Side-chain changes in a nanobody directed at a ferritin family protein

The starting design is a 119-residue nanobody (VHH) modelled against a helical surface of its target, a ferritin family protein from Bacillota, of which the sequence shown may be a single domain. Every structure and binding effect described here is computed, and none has been measured.

Target sequence: MKSLEYAIQMERDGEKYYLEQAELYKGTHLAQVFRMLARDEQEHARILERHKGKLEYSLEEGQAYPAFQSVFQNLAAFEVEIKSIPEHLDVYEQALKMEEASIKLYQEMLAEAENEGARRLFTFLVEQERQHQEVFAQVVEHLRKAEQWVESAEFGRREEY

Starting binder sequence: QVQLQESGGGLVQSGGSLRLSCAASRNDILIGEAGWYRQAPGNQRELVASITVLGKAKYVDSVKGRFTISRDIAENTVYLQMNSLNPEDTAVYYCKGELIPGGRIGDYWGKGTQVTVSS

Predicted starting complex, target first:
């Protein structure tokens, strides 16, 4: 019961963070991904509130990961957007830390779940937050590889001289 | 600006007990995972005990059976019950906690509380 209140607040904090990023980068494809993440976090808070109150709810797949996959198909254009964010590593690292903290919490809640309803809920939430984590893990990894590749190409050209 | 605040330190005779408390300076900032650390003069700060949101505790060997970390999520407070204290437990004790002020997750430290165990 009391750990559910912590989880609900964590989801609301995540929603707030993502809405703030979406507004800061308004008009970009990335901003739309942030809005979908915020909607997913809001739905998670709602589901947790209903679970806490012993009310019925349904477990519906989130929209953030499909939205990210659609944008990711045009990687070059998306790369320009993700690099255009001031302090882009900090923004993505904060998101990743938030999602990692959520996964850890829900895994522990799953391990201590007392009934099948709770097991289904926390299994679902672990998977949803893993999808969110994957969004930012791919962004960070892509940025790291792209910078490494560029540096290697420039080094090779200089050596040919 | 949010801070963690320790209380409950002081002077105690060998074999005695103390209970440390740790709270956030703002009641609306919940403490996630947390731990107690200590630093004796001339030493590096070392982990003593840690606790998850759900209350799963871990201890270093030197304090197992004597110290108990606990938490009350409703009171948003983390505790360290220290029993059978000896002079080697003399140190400044620090609370470390995971906080999400303004939606930004990070690790925060208290200022520390002195624990002195006399022989």
């Amino acid at each position: 019961m009391k750990s559910l209140e912590y989880a609900i607040q964590m989801e609301r904090d995540g929603e707030k963070y993502y809405l703030e990023q979406a507004e800061l980068y308004k008009g970009t494809h990335l901003a739309q991904v942030f809005r979908m993440l915020a909607r997913d976090e809001q739905e998670h808070a709602r589901i947790l509130e209903r679970h806490k109150g012993k009310l019925e709810y349904s477990l519906e797949e989130g929209q953030a990961y499909p939205a990210f996959q659609s944008v990711f198909q045009n990687l070059a254009a998306f790369e320009v957007e993700i690099k255009s964010i001031p302090e882009h590593l900090d923004v993505y690292e904060q998101a990743l830390k938030m999602e990692e903290a959520s996964i850890k919490l829900y895994q522990e809640m799953l391990a201590e779940a007392e009934n099948e309803g709770a097991r289904r809920l926390f299994t679902f939430l672990v998977e949803q937050e893993r999808q969110h984590q994957e969004v930012f893990a791919q962004v960070v990894e892509h940025l790291r590889k792209a910078e490494q590749w560029v540096e290697s190409a420039e080094f090779g050209r200089r050596e040919e001289y | 600006q949010v801070q963690l605040q320790e209380s409950g330190g002081g002077l105690v005779q060998s074999g005695g007990s103390l209970r440390l408390s740790c709270a956030a300076s703002r009641n609306d900032i919940l403490i996630g995972e947390a731990g107690w650390y200590r630093q004796a003069p001339g030493n590096q700060r070392e982990l003593v005990a840690s606790i998850t949101v759900l209350g799963k505790a871990k201890y270093v060997d030197s304090v197992k059976g004597r110290f108990t970390i606990s938490r009350d999520i409703a009171e948003n407070t983390v505790y360290l019950q220290m029993n059978s204290l000896n002079p080697e437990d003399t140190a400044v004790y620090y609370c470390k906690g995971e906080l999400i002020p303004g939606g930004r997750i990070g690790d925060y430290w208290g200022k520390g509380t002195q624990v002195t165990v006399s022989s």

Residues are numbered sequentially along each chain, without an antibody numbering scheme. All three CDR loops reach the target. In CDR1, L30 lies against target Y6 and Q9, while E33 forms a salt bridge with target K104 and sits near the like charge of target E108. In CDR2, T52 hydrogen-bonds to that same glutamate, V53 meets target Y6 and L105, and L54 rests among target S3, E108, M109 and E112. Framework I73 touches target K2. In CDR3, I100 contacts target M10, R104 pairs with target D90 and leans on Q94, and I105 lies against target K97 and M98, its backbone hydrogen-bonded to Q94.

Each mutant is made from, and compared with, the best design so far, called the parent. Changes always refer to binder residues.

(1) Put simply, V53L+G103W is predicted to make the binder stick to the target less tightly. In the parent, V53 of CDR2 sits against target Y6 and L105, and G103 of CDR3 only grazes target D13, Y17, Q94 and M98. Both changes add bulk, but the mutant cannot be placed on the target with confidence, so its contacts do not show which is responsible. The starting design remains the parent.

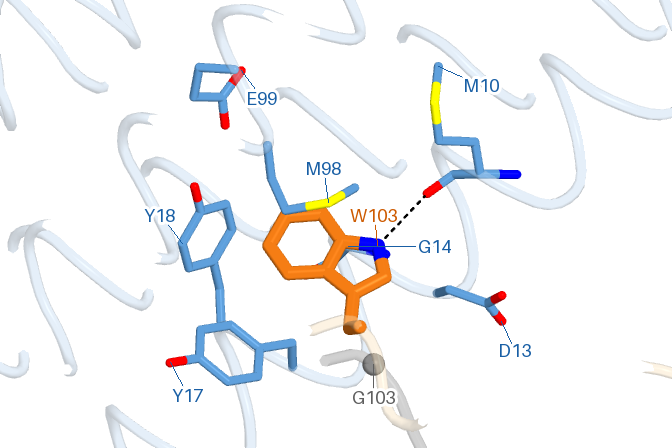
G103W is shown near target M10, D13, Y17 and M98, with the old residue in gray, the new side chain in orange and target residues in blue. In every panel, a dashed line is a polar contact in that particular model; the text follows the consensus of the predictions, so the two can differ.

(2) Predicted binding by the L54D mutant trails that of the parent by a wide margin. The CDR2 leucine lies against target S3, M109, E108 and E112, and no reliable pose emerges with aspartate in its place. A likely reason is that the change removes a nonpolar partner for the methionine while bringing a negative charge close to the glutamates. Leucine stays.

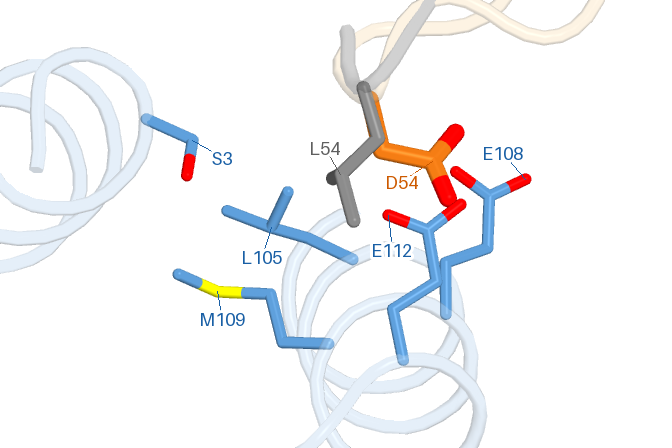
L54D is shown with target S3, E108, M109 and E112, the mutant being laid onto the parent's pose.

(3) E33D+G103W leaves the modelled hold on the target much tighter than the parent's. Where glycine offered almost no surface, W103 now lies against target M10, D13, G14, Y17 and M98. In CDR1, the shorter D33 keeps the salt bridge to target K104 but makes less close contact with it, and remains near target E108. The backbone hydrogen bond from binder I105 to target Q94 is lost. The broad indole ring, settling between methionines and over a glycine, offers a plausible explanation for the gain, although this mutant cannot separate its effect from that of D33. Both changes are carried forward in the new parent.

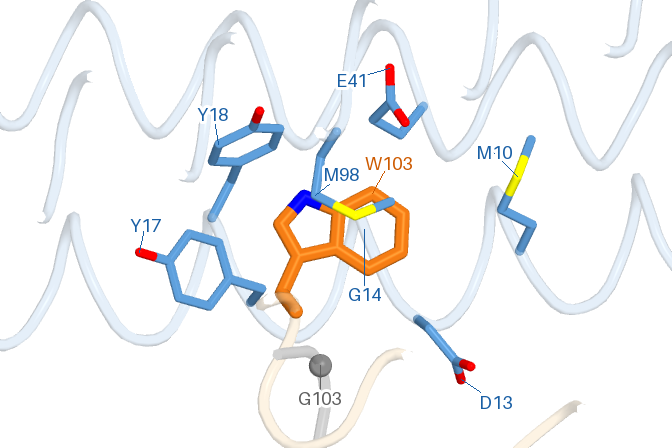
G103W is shown among target M10, D13, G14, Y17, Y18 and M98.

(4) Given V53L, predicted binding to the target drops sharply. Valine fits against target Y6 and L105, whereas the leucine mutant has no dependable placement. Both side chains are hydrophobic, so the difference probably lies in shape, with the longer leucine poorly accommodated where the compact, branched valine sits. This suggests that V53L also contributed to the loss in mutant 1. The parent keeps V53.

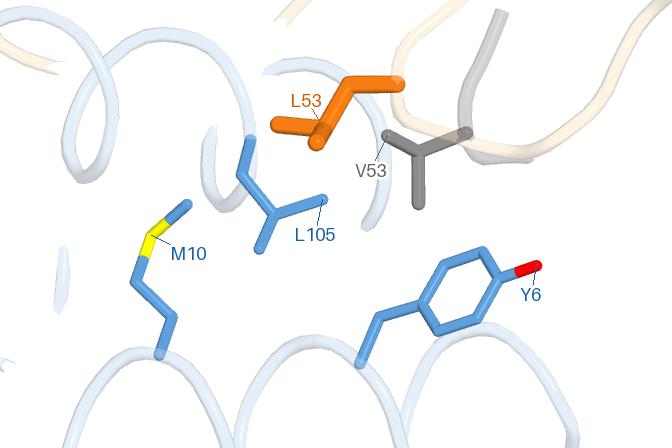
V53L is shown beside target Y6, M10 and L105.

(5) Once L30R is made, the computed interaction with the target is strengthened. This CDR1 position lies against target Y6 and Q9 both before and after the change, and a contact that binder I73 makes with Y6 in the parent disappears. The contacts therefore do not explain the gain. Arginine may suit a partly polar site because its aliphatic stem can cover the tyrosine while its tip remains hydrated. Target D13 is nearby, but no salt bridge to it appears. The mutant becomes the parent.

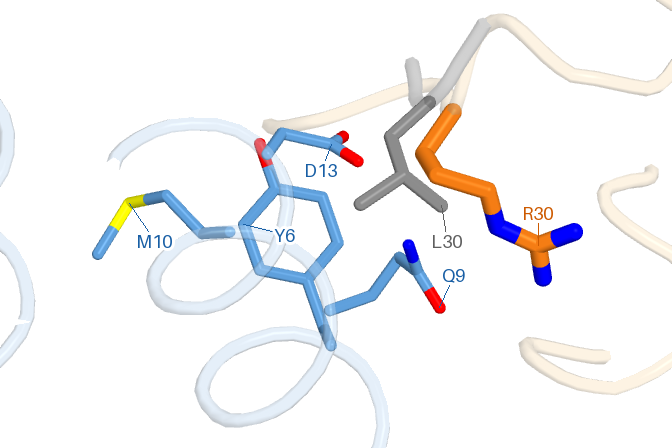
L30R is shown with target Y6, Q9, M10 and D13.

(6) In short, G32S is expected to make the binder stick far less tightly. Glycine and serine alike only brush target Y6, and binder R30 even gains a salt bridge with target D13. Nothing in these contacts accounts for the loss. One possibility is that CDR1 needs the backbone freedom or the small size of glycine at this point. G32 is retained.

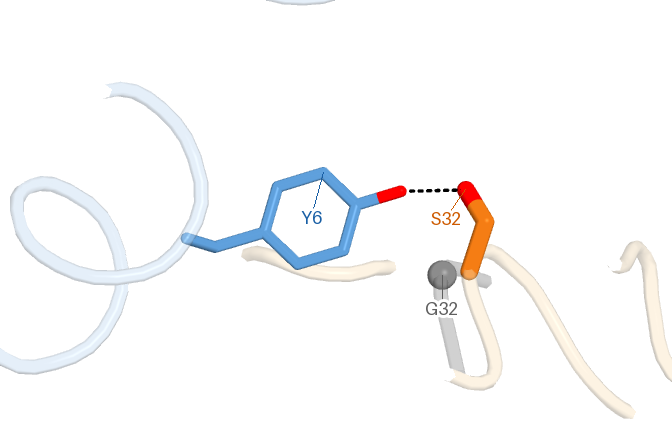
G32S is shown next to target Y6.

(7) Modelled binding by the R104S mutant falls well short of the parent's. The CDR3 arginine forms a salt bridge with target D90 and runs alongside Q94. Serine has neither the charge for the first interaction nor much reach for the second, which may be why the mutant finds no convincing position on the target. The change is discarded.

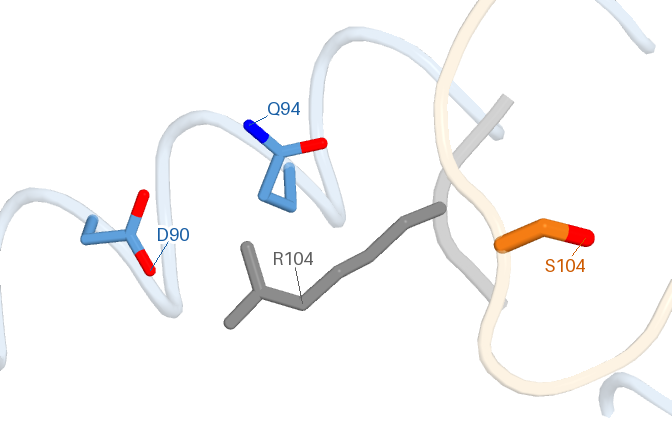
R104S is shown with target D90 and Q94, the mutant being superimposed on the parent's pose.

(8) R104N leaves the predicted hold looser than the parent's. Asparagine maintains contact with target Q94 but gives up the salt bridge to D90, while binder W103 picks up a contact with target Y18. The penalty is smaller than with serine. Together, these mutants suggest that lying against Q94 has some value and that the charge pair adds to it. Arginine is kept.

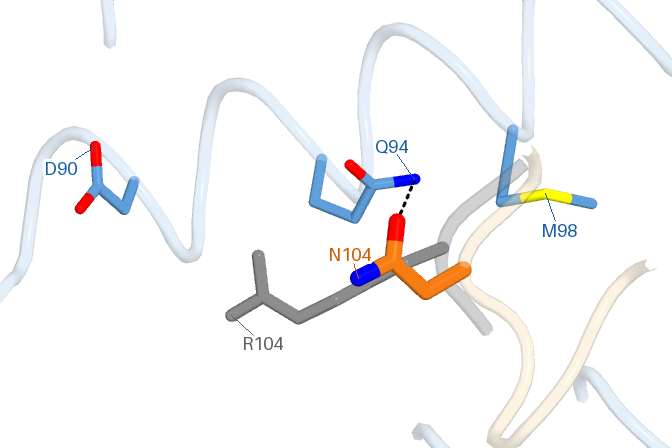
R104N is shown near target D90, Q94 and M98.

(9) With W103I, computed binding drops steeply. The parent's tryptophan spans target M10, D13, G14, Y17 and M98, but the isoleucine mutant cannot be positioned reliably. Because this change is made alone, it shows that the predictions depend heavily on the residue at this CDR3 position. Hydrophobicity seems insufficient, as a small branched side chain cannot cover the surface that a flat indole does. The parent is unchanged.

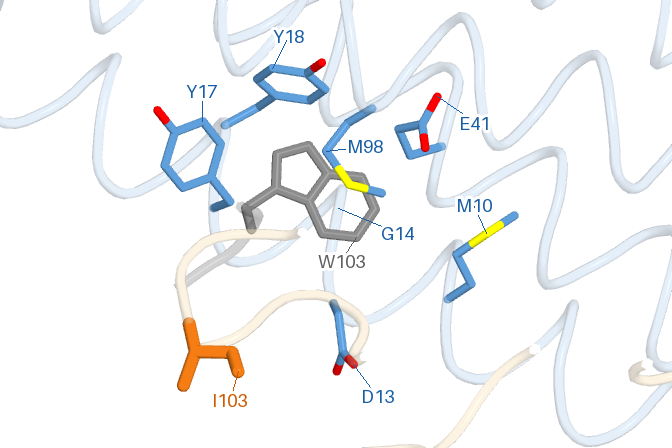
W103I is shown among target M10, D13, G14, Y17 and M98, with the mutant laid onto the parent's pose.

(10) Once R104K+I105H is made, the predicted interaction is severely undermined. The parent uses these CDR3 neighbours to engage target D90 and Q94, and target K97 and M98, respectively, and the mutant yields no trustworthy pose. Lysine preserves the charge but lacks arginine's flat hydrogen-bonding group, while histidine brings a polar ring to a largely aliphatic contact. Either or both could be responsible, and neither is carried forward.

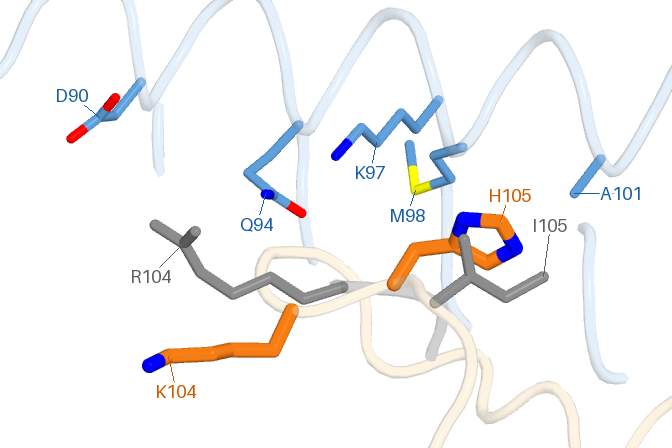
R104K+I105H is shown with target D90, Q94, K97, M98 and A101.

(11) Put simply, I100V+W103F makes the binder stick much less tightly in the prediction. I100, which in this parent rests on target M98, gives way to a valine that only skims target Y6. F103 leaves the tryptophan's site and makes just a glancing contact with target Q94. Elsewhere, binder L54 loses target S3 and I73 loses K2. Binder R30 gains a salt bridge to target D13, P101 reaches the same aspartate, and the I105 backbone regains its hydrogen bond to target Q94. The binder appears to have shifted, and the new contacts seemingly fail to repay the lost nonpolar ones. The two changes cannot be judged separately, and the parent stands.

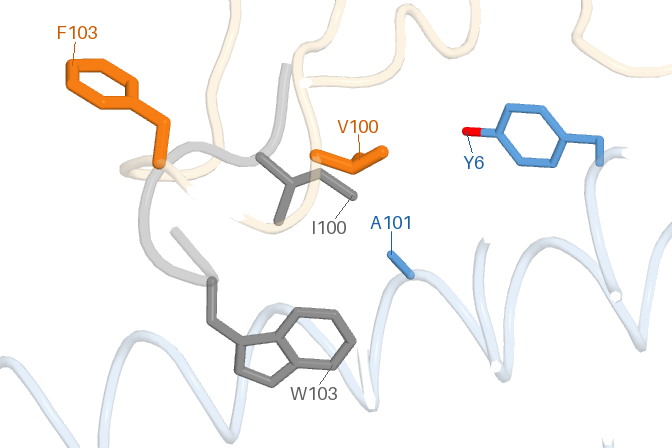
I100V+W103F is shown with target Y6 and A101, the parent being laid onto the mutant's pose.

(12) Expected binding by the L54E+I105P mutant lags far behind that of the parent, and its placement on the target is uncertain. Glutamate, like the aspartate of mutant 2, puts an acid where leucine meets target M109, E108 and E112. Proline replaces the side chain that lies against target K97 and M98, and also constrains the CDR3 backbone. Repulsion at position 54 would fit both acidic mutants, but the share due to proline is unknown. Neither change is adopted.

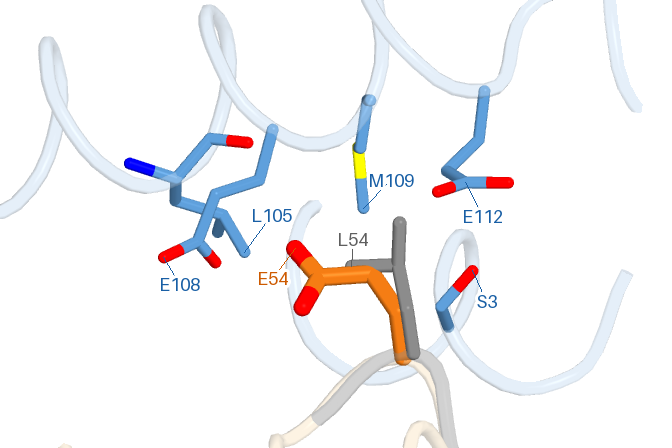
L54E is shown with target S3, E108, M109 and E112, the mutant being placed on the parent's pose.

(13) R30F+R104N leaves the computed hold much looser than the parent's. Binder R30 lies against target Y6 and Q9, and R104 engages target D90 and Q94, but the mutant has no well-defined pose. Since R104N alone carries a smaller penalty, phenylalanine probably adds to the loss, perhaps because a rigid ring adapts less readily to this site than a flexible chain. Both arginines stay.

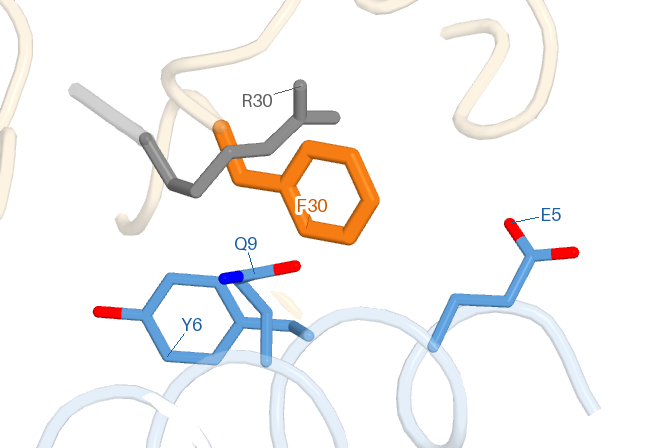
R30F is shown beside target E5, Y6 and Q9.

(14) Given R30Y+W103Y, predicted binding declines greatly. Y30 preserves the contacts with target Y6 and Q9, whereas Y103 abandons the tryptophan's site and only grazes target Q94. Binder I100 moves from target M98 to M10, P101 meets target D13, and L54 loses target S3. The resemblance to mutant 11 suggests that a single aromatic ring does not anchor CDR3 as the indole does, although a cost from Y30 cannot be excluded. The parent is retained.

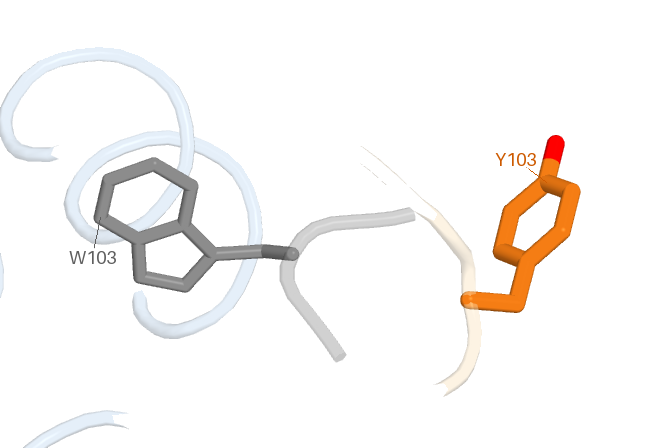
W103Y is shown with the parent laid onto the mutant's pose, and no target residue is close enough to be drawn.

(15) Once W103F+R104F is made, the modelled interaction is greatly weakened. The changes shrink the ring that covers target M10, G14, Y17 and M98 and remove the charge that pairs with target D90. No pose can be assigned with confidence. The result agrees with the earlier losses at both CDR3 positions without apportioning the effect between them, and the changes are not kept.

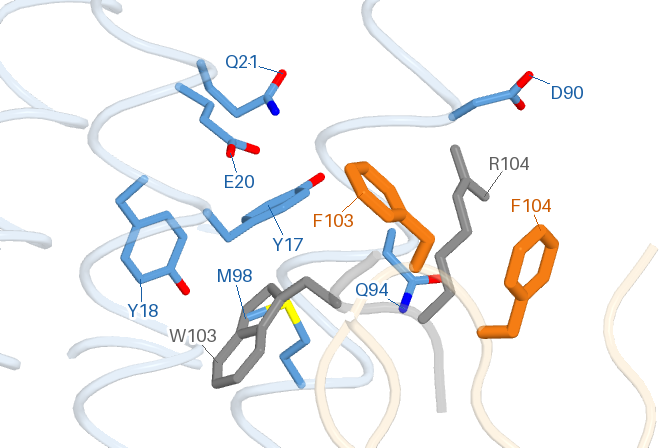
W103F+R104F is shown with target Y17, Y18, D90, Q94 and M98.

The best design overall is mutant 5, which carries L30R+E33D+G103W. It is predicted to bind far better than the starting design, and its interface is modelled with confidence. In this final model, binder D33 remains near target E108, but the salt bridge to target K104 seen in mutant 3 is not evident.

Final binder sequence: QVQLQESGGGLVQSGGSLRLSCAASRNDIRIGDAGWYRQAPGNQRELVASITVLGKAKYVDSVKGRFTISRDIAENTVYLQMNSLNPEDTAVYYCKGELIPGWRIGDYWGKGTQVTVSS

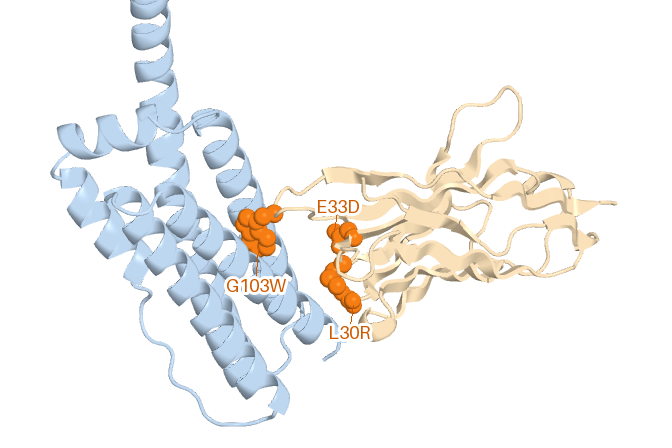
The whole final complex is shown with the target in pale blue, the binder in pale orange and the side chains that differ from the start as orange spheres.

For this target, the predictions favor a binder with tryptophan at position 103, covering target M10, D13, G14, Y17 and M98, and arginine at 104, reaching target D90 along Q94. The flanking I100 and I105 supply nonpolar contact with target M98, though neither is changed alone. In CDR2, the models prefer a compact valine at 53 against target Y6 and L105, and leucine at 54 beside target M109. In CDR1, they favor arginine at 30 over target Y6 and Q9, and glycine at 32. Aspartate at 33 is compatible with the best design but has no demonstrated benefit of its own.

The predictions argue against acids at 54, a longer side chain at 53, serine at 32, smaller replacements for W103 and neutral replacements for R104. Aromatic residues at 30, and histidine or proline at 105, occur only in double mutants with poorer predicted binding, so they warrant caution. A new salt bridge is not in itself a sign of progress, since both mutants that pair binder R30 with target D13 are predicted to bind much less well.